# A helical minibinder against an AraC-type DNA-binding domain

The starting design is a 76-residue minibinder whose two helices, joined by a short loop, lie across a mostly helical surface of an AraC-type DNA-binding domain-containing protein from Burkholderiales. All structures and effects on binding described here are computed predictions, not laboratory measurements.

Target sequence: MLSLAALELRHLAPPPPAPTLRWSEGELERLERARELLATRMDRDITLAWLCASVGMNEHRLKQGFRSVFGTTPQRMLLELRMRRAWALLETGCQVAQAGWQVGYAHPSNFSAAFTRFFGRSPKSVFGRRSG

Starting design: SPLTKPEQLAAEFREQLRLFLMGFRMELRELLRDYREDPEASPEEFREEFREFLEESRQEFRNFLRNFREYVRENQ

Predicted structure:
Amino acid sequence: MLSLAALELRHLAPPPPAPTLRWSEGELERLERARELLATRMDRDITLAWLCASVGMNEHRLKQGFRSVFGTTPQRMLLELRMRRAWALLETGCQVAQAGWQVGYAHPSNFSAAFTRFFGRSPKSVFGRRSG
Amino acid sequence: SPLTKPEQLAAEFREQLRLFLMGFRMELRELLRDYREDPEASPEEFREEFREFLEESRQEFRNFLRNFREYVRENQ
């Protein structure tokens, strides 16, 4: 008869999620391609569905892979990439609406909202009194 | 400006807060849309994503408030 401690361990050990999901070399390659697509195409309208189709992974698997391998989500990675490039553009004197458009925001107000949430201040508040 | 300094700061706070809340709502809508469009989504995994979203949003809001307090100090 199993000891009480061993019996409790059997009841507590349904398959725990592995600390990392096993990722085949092909899956790791597809995850890296997805990250590269986010970095090189951030100025375009990117949907999660498009990204998945582009690298041949379903959404659930891609999000799991991003979390396991990169520690983030595809959407958060895209947001960060866009915000950091927008900051660099604004530093060069680019107008707020133009910087937003160049990093993939069709509407200036959506860009300003995303920027404000990400950096804690609006683009105008940080860069708005730059003189020409 | 016809506004007093406290009135200017209050108007600036309201505008900054409006943008912050708009950004929060935009990201929440995307999170909900992604969940609904994923036929393999599990409610348990969504709850974890939502909890992380809320925690991150709380940190961003604290950062927002800190940045505005610094702005007020610089403009008094």
């Amino acid at each position: 008869m199993l000891s009480l401690a061993a019996l409790e361990l059997r009841h507590l050990a349904p398959p725990p999620p592995a600390p990392t999901l096993r990722w085949s070399e092909g899956e790791l390659e597809r995850l890296e391609r997805a990250r590269e697509l986010l970095a090189t195409r951030m100025d375009r309208d990117i949907t999660l569905a498009w990204l998945c189709a582009s690298v041949g992974m379903n959404e659930h698997r891609l999000k799991q892979g991003f979390r396991s391998v990169f520690g983030t989500t595809p959407q958060r990675m895209l947001l960060e990439l866009r915000m950091r490039r927008a900051w660099a553009l604004l530093e060069t004197g680019c107008q707020v609406a133009q910087a937003g458009w160049q990093v993939g925001y069709a509407h200036p107000s959506n860009f300003s909202a995303a920027f404000t949430r990400f950096f804690g201040r609006s683009p105008k508040s940080v860069f708005g009194r730059r003189s020409g | 400006s016809p506004l007093t300094k406290p009135e200017q700061l209050a108007a600036e706070f309201r505008e900054q807060l409006r943008l912050f809340l708009m950004g929060f709502r935009m990201e929440l809508r995307e999170l909900l849309r992604d969940y609904r469009e994923d036929p393999e989504a599990s409610p348990e995994e969504f709850r974890e994503e939502f909890r992380e979203f809320l925690e991150e949003s709380r940190q961003e809001f604290r950062n927002f408030l800190r940045n505005f307090r610094e702005y007020v100090r610089e403009n008094q």

On binder helix 1, Leu19, Phe20, Met22 and Met26 rest on the target helix spanning Ser109 to Arg117, and Gln16 hydrogen-bonds to target Ser122. On binder helix 2, Phe64 and Asn67 cover target Thr116, Gly120 and Arg121, while a row of glutamates pairs with target Lys63, Arg67, Arg76 and Arg117.

Each variant is made from the current lead, the best binder so far, and compared with it. All substitutions are in the binder.

## 1. Glu27→Tyr

Glu27, on helix 1, lies against target Arg117 and forms a salt bridge with it. The variant is predicted to bind less strongly than the starting design, which remains the current lead.

The tyrosine rests on target Leu79 instead, and binder Glu60 loses its salt bridge to target Arg76. New packing by binder Phe20 and Glu40 apparently does not repay the lost charge pairing.

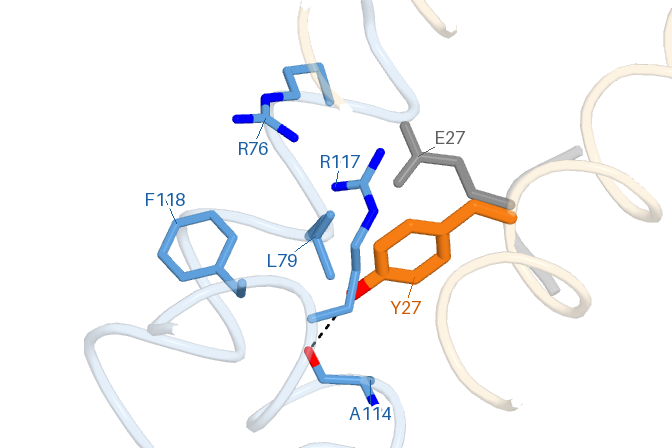
Glu27→Tyr, with the old side chain in gray, the new one in orange, and target residues including Arg76, Leu79 and Arg117 in blue. Throughout, dashed lines are the polar contacts of just the one model drawn; a bond that most other predictions lack is treated as absent in the text.

## 2. Phe64→Ile

Phe64, on helix 2, sits against target Thr116. In the prediction, the substitution is very harmful to binding, and it is dropped.

The binder can no longer be placed reliably on the target. A smaller, branched side chain probably cannot cover the surface that the flat ring does.

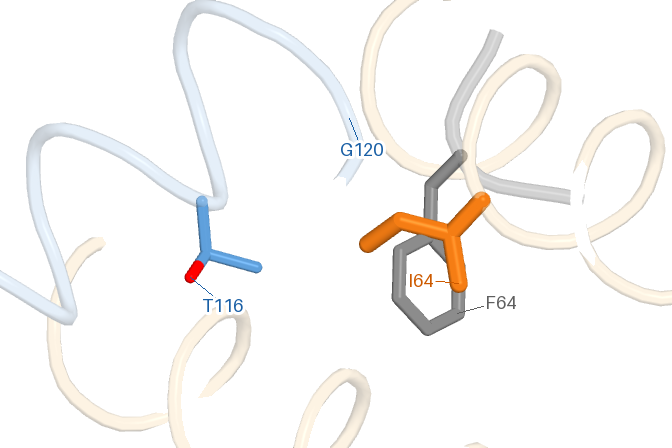
Phe64→Ile laid onto the earlier design's pose, beside target Thr116 and Gly120.

## 3. Asp38→Asn and Glu40→Arg

In the binder's loop, Asp38 lies near the similarly charged target Glu59, and Glu40 grazes target Asn58 and His60. Versus the current lead, the variant is expected to bind far worse, so neither change is kept.

Asn38 makes only faint contact, and Arg40 brings a positive charge close to target Lys63. That repulsion may outweigh a new salt bridge from binder Asp34 to the same lysine, though the substitutions cannot be judged separately.

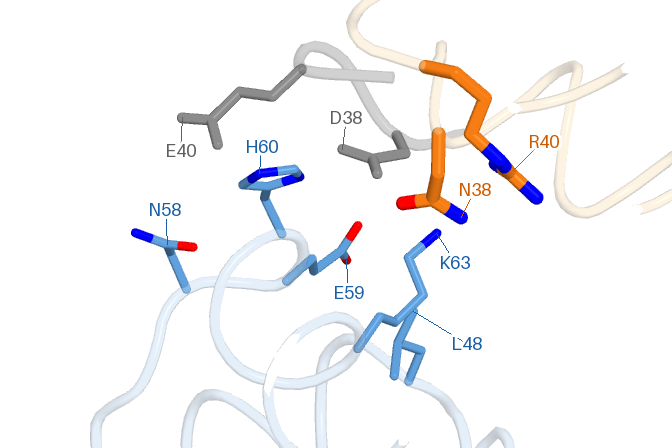
Asp38→Asn and Glu40→Arg, with target Asn58, Glu59, His60 and Lys63.

## 4. Asp34→Ser and Tyr35→Phe

Near the end of helix 1, Asp34 hydrogen-bonds to target Gln75, while Tyr35 has no consistent partner on the target. The prediction suggests that this variant binds more strongly, and it becomes the current lead.

Ser34 makes a backbone hydrogen bond to target Lys63, which Phe35 just brushes. Binder Phe20, Glu30 and Asp38 gain contacts with target Thr116, Gln75 and His60, respectively. The pair may let this end of the binder settle more closely, but neither change can take the credit alone.

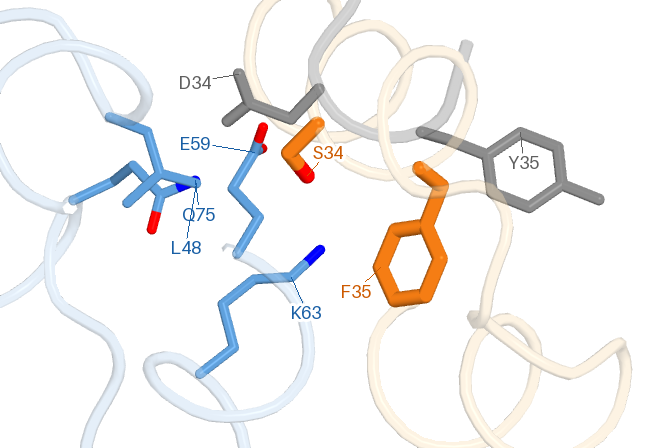
Asp34→Ser and Tyr35→Phe, with target Leu48, Glu59, Lys63 and Gln75.

## 5. Gly23→Asp

Gly23, midway along helix 1, is in light contact with target Ala113, Ala114 and Arg117. For modelled binding, the substitution is severely damaging, and glycine stays.

No dependable bound arrangement emerges. Although aspartate could in principle pair with the target arginine, the helices probably approach too closely here to admit it.

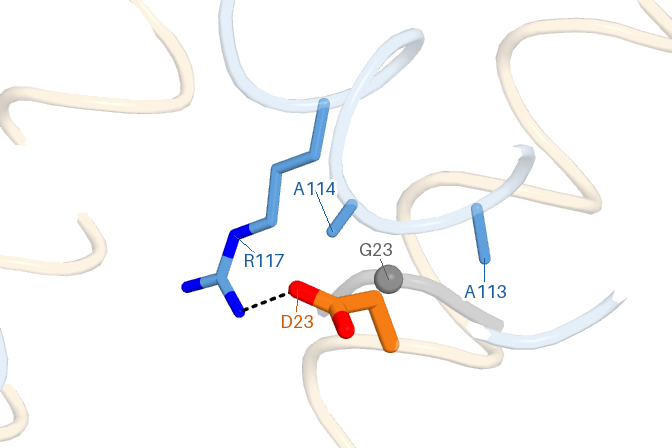
Gly23→Asp, facing target Ala113, Ala114 and Arg117.

## 6. Met26→Arg and Glu45→Asp

Met26 on helix 1 leans on target Asn110, and Glu45 on helix 2 hydrogen-bonds to target His60. Compared with the current lead, the variant is predicted to bind much worse and is discarded.

Its position on the target is uncertain. Arginine may be hard to accommodate in a packed patch, and aspartate has less reach than glutamate, so either could be responsible.

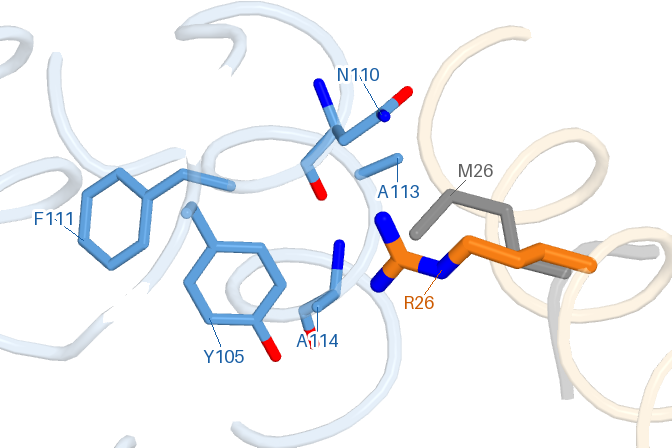
Met26→Arg laid onto the earlier design's pose, near target Tyr105, Asn110 and Phe111.

## 7. Phe24→Trp

Phe24, on helix 1, only skims target Arg117. As modelled, the variant seems to bind about as strongly as the current lead, which is retained.

The larger ring packs against target Arg117, but binder Phe64 loses its contact with target Thr116. The gain and loss may cancel.

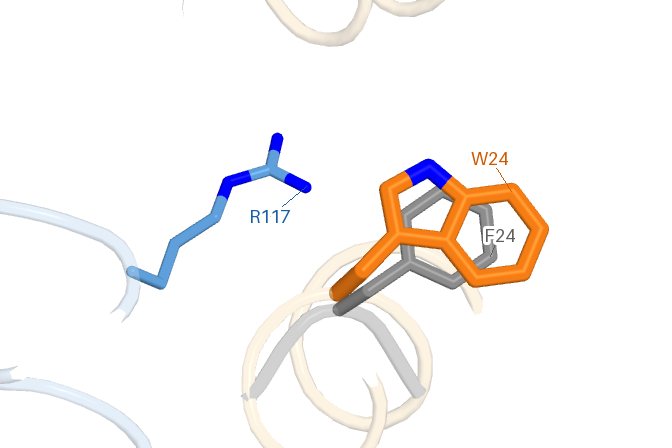
Phe24→Trp, next to target Arg117.

## 8. Gly23→Val

Binder Gly23 sits just within reach of target Ala113, Ala114 and Arg117. Valine here is computed to be very harmful to binding and is not adopted.

The variant has no reliable placement. Since a nonpolar side chain fares as badly as the charged aspartate, lack of room is the likeliest explanation.

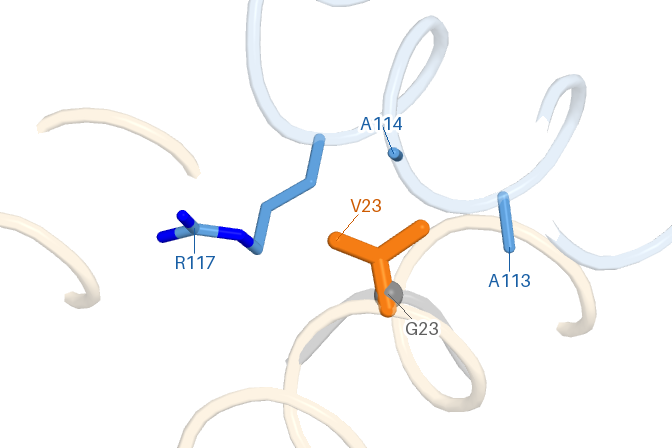
Gly23→Val laid onto the earlier design's pose, facing target Ala113, Ala114 and Arg117.

## 9. Asn67→Trp

Asn67, on helix 2, hydrogen-bonds to the backbone of target Phe119 and nestles against target Gly120 and Arg121. Versus the current lead, the variant has worse predicted binding, so asparagine stays.

Tryptophan contacts target Arg121 and Ser125 but gives up the hydrogen bond, and binder Phe64 slips off target Thr116. A compact polar group appears to suit this exposed backbone better than a bulky ring.

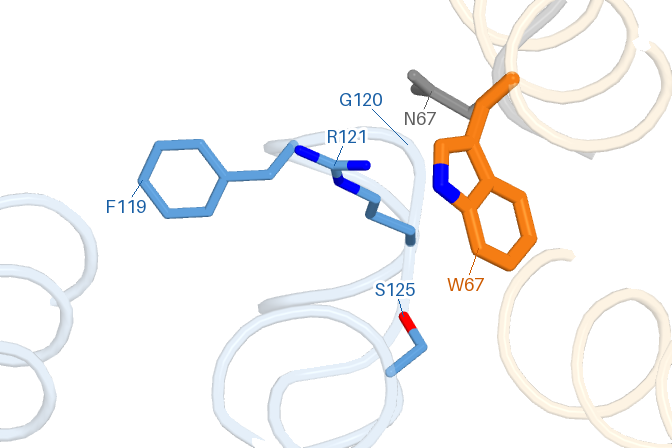
Asn67→Trp, with target Phe119, Gly120, Arg121 and Ser125.

## 10. Glu12→Arg and Phe24→Met

On helix 1, Glu12 and Phe24 make marginal contact with target Ser125 and Arg117, respectively. The variant is expected to bind far less strongly than the current lead and is set aside.

The complex is too uncertain for contacts to explain the result. Added positive charge may disagree with this basic target surface, or the lost ring may have supported the binder's fold.

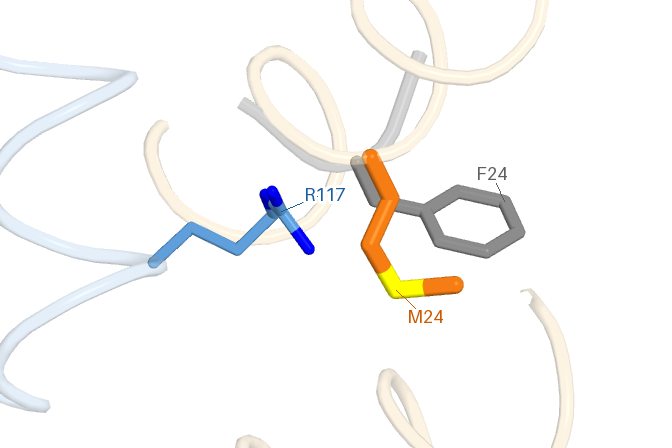
Phe24→Met laid onto the earlier design's pose, next to target Arg117.

## 11. Ser1→Met

Ser1, at the binder's N terminus, makes no lasting contact with the target. For predicted binding, the substitution is beneficial, and it joins Ser34 and Phe35 in the current lead.

Methionine finds no lasting contact either, so the interface does not explain the gain.

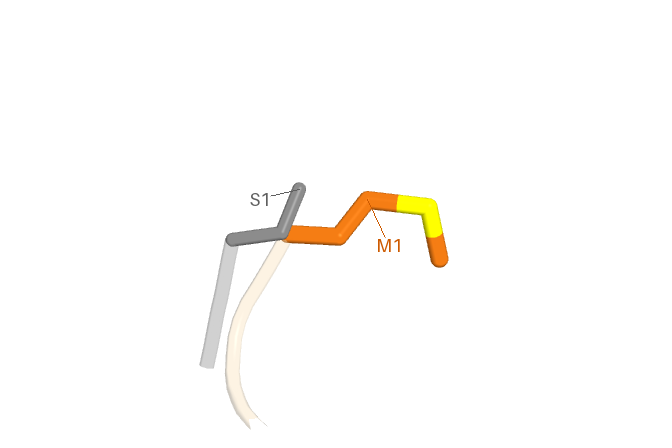
Ser1→Met, with no target residue close enough to be drawn.

## 12. Met26→Thr and Glu56→Asp

Met26 rests on target Asn110, and Glu56 on helix 2 forms a salt bridge with target Arg76. Against the current lead, the variant is computed to bind far worse, and both changes are dropped.

Neither new residue holds a contact with the target. Both are shorter, which suggests that reach matters even when charge is preserved, although their shares of the loss are unknown.

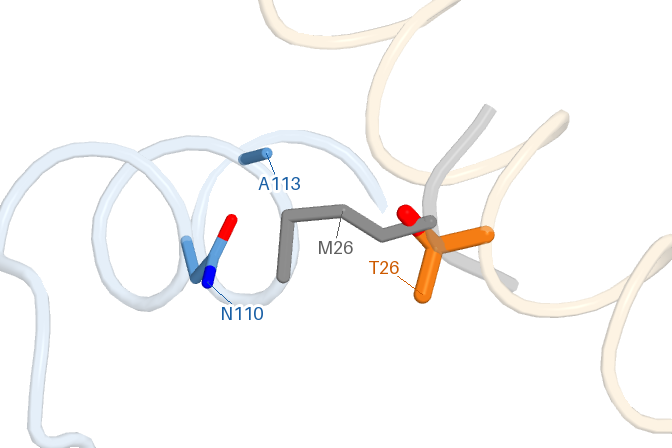
Met26→Thr, with target Asn110 and Ala113.

## 13. Glu30→His

Glu30, on helix 1, lies along target Gln75 and hydrogen-bonds to it. In the prediction, the variant appears to bind about as strongly as the current lead, so glutamate is kept.

Histidine does not engage the target. Binder Glu27 also loses its salt bridges to target Arg76 and Arg117, and binder Glu45 its hydrogen bond to target Gln64. The contacts do not show why this costs so little.

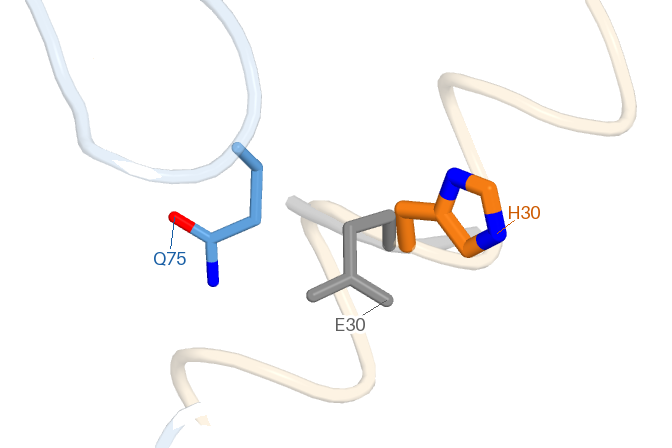
Glu30→His, beside target Gln75.

## 14. Glu48→Lys

Glu48, on helix 2, touches target Arg67. For modelled binding, the charge reversal is essentially inconsequential, and the current lead stands.

Lysine has no regular target partner. This position is probably peripheral enough for a flexible side chain to turn toward solvent.

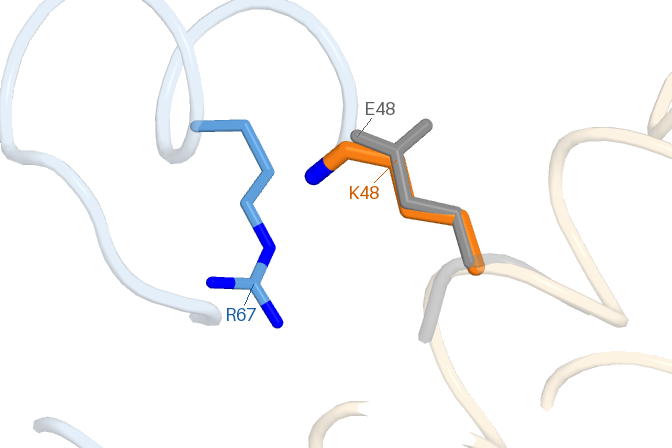
Glu48→Lys, beside target Arg67.

## 15. Arg33→Asp and Glu45→Asn

Arg33 on helix 1 brushes target Leu48 and Gln75, while Glu45 in the current lead hydrogen-bonds to target Gln64. Relative to that design, the variant is predicted to bind worse and is not carried forward.

Asp33 loses touch with the target, and Asn45 bonds to target His60 instead. Binder Glu30 separates from target Gln75, and binder Phe20 from target Thr116. Helix 1 may be seated less well, through either substitution or both.

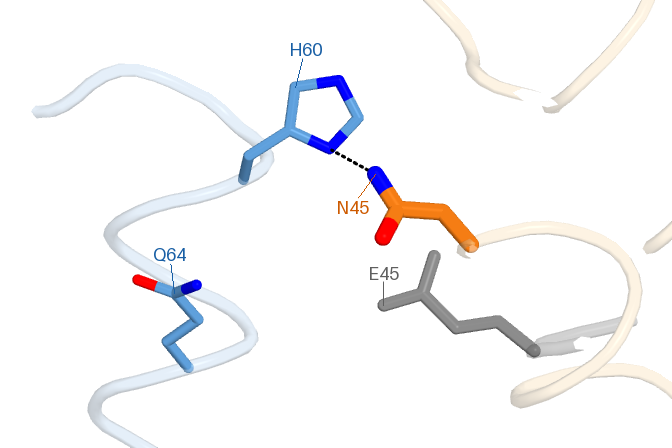
Glu45→Asn, with target His60 and Gln64.

## 16. Glu60→Leu

Glu60, on helix 2, forms salt bridges with target Arg76 and Arg117 and also packs against the latter. The prediction indicates that the variant binds more strongly, making it the current lead.

Leucine keeps the packing, while binder Glu52 picks up a salt bridge to target Arg76 and binder Glu56 one to target Arg117. Binder Glu27 loses its bridges to those arginines, and binder Glu45 its bond to target Gln64. Leucine plausibly suits the nonpolar stem of target Arg117, with nearby glutamates left to satisfy the charged tip.

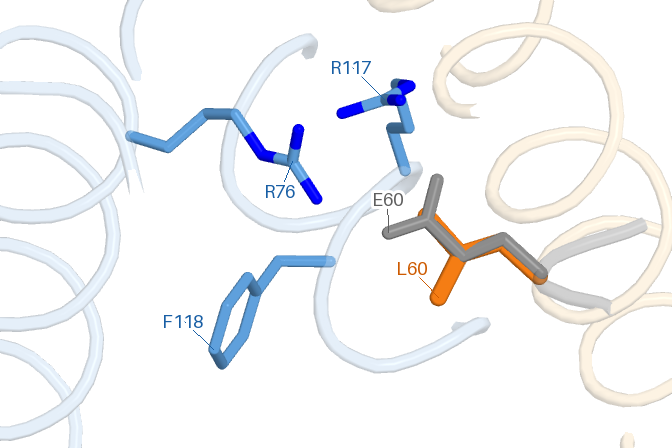
Glu60→Leu, with target Arg76, Arg117 and Phe118.

## The resulting design

The best design overall is variant 16, which carries Ser1→Met, Asp34→Ser, Tyr35→Phe and Glu60→Leu. It is predicted to bind far better than the starting design, with a confidently modelled interface.

Final sequence: MPLTKPEQLAAEFREQLRLFLMGFRMELRELLRSFREDPEASPEEFREEFREFLEESRQLFRNFLRNFREYVRENQ

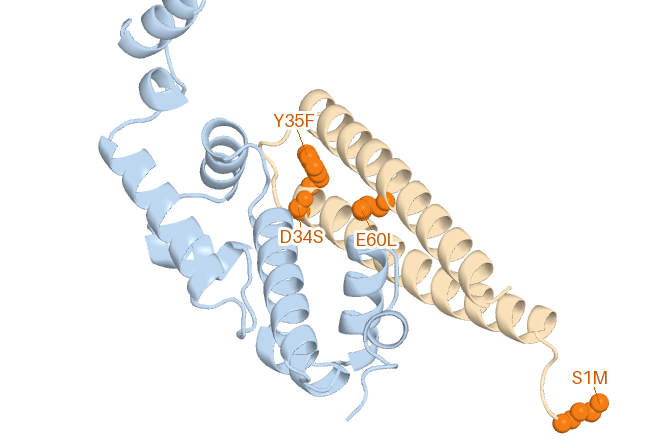
The whole final complex, with the target in pale blue, the binder in pale orange, and side chains that differ from the start as orange spheres.

## What this target wants from a binder

The predictions favor a nonpolar face over target Ser109 to Arg117, supplied by binder Leu19, Phe20, Met22, Met26, Leu60 and Phe64. Within it, they prefer glycine at binder position 23, leucine over glutamate at 60, and phenylalanine over isoleucine at 64. Methionine also seems preferred at 26, though it is only ever changed alongside another residue.

Polar residues frame this patch. Binder Gln16 hydrogen-bonds to target Ser122, and binder Asn63 and Asn67 to the backbone of target Phe119. The long acidic side chains of binder Glu49, Glu52 and Glu56 meet target Arg67, Arg76 and Arg117. Near target His60 and Lys63, the favored binder combines Ser34 and Phe35 with an acidic loop.

The predictions argue against adding a side chain at binder position 23, or placing tyrosine at 27 or tryptophan at 67. Less certainly, since the evidence comes from paired substitutions, they also discourage shortening Glu45 or Glu56 and introducing arginine at binder positions 12, 26 or 40, opposite a target surface already rich in positive charge.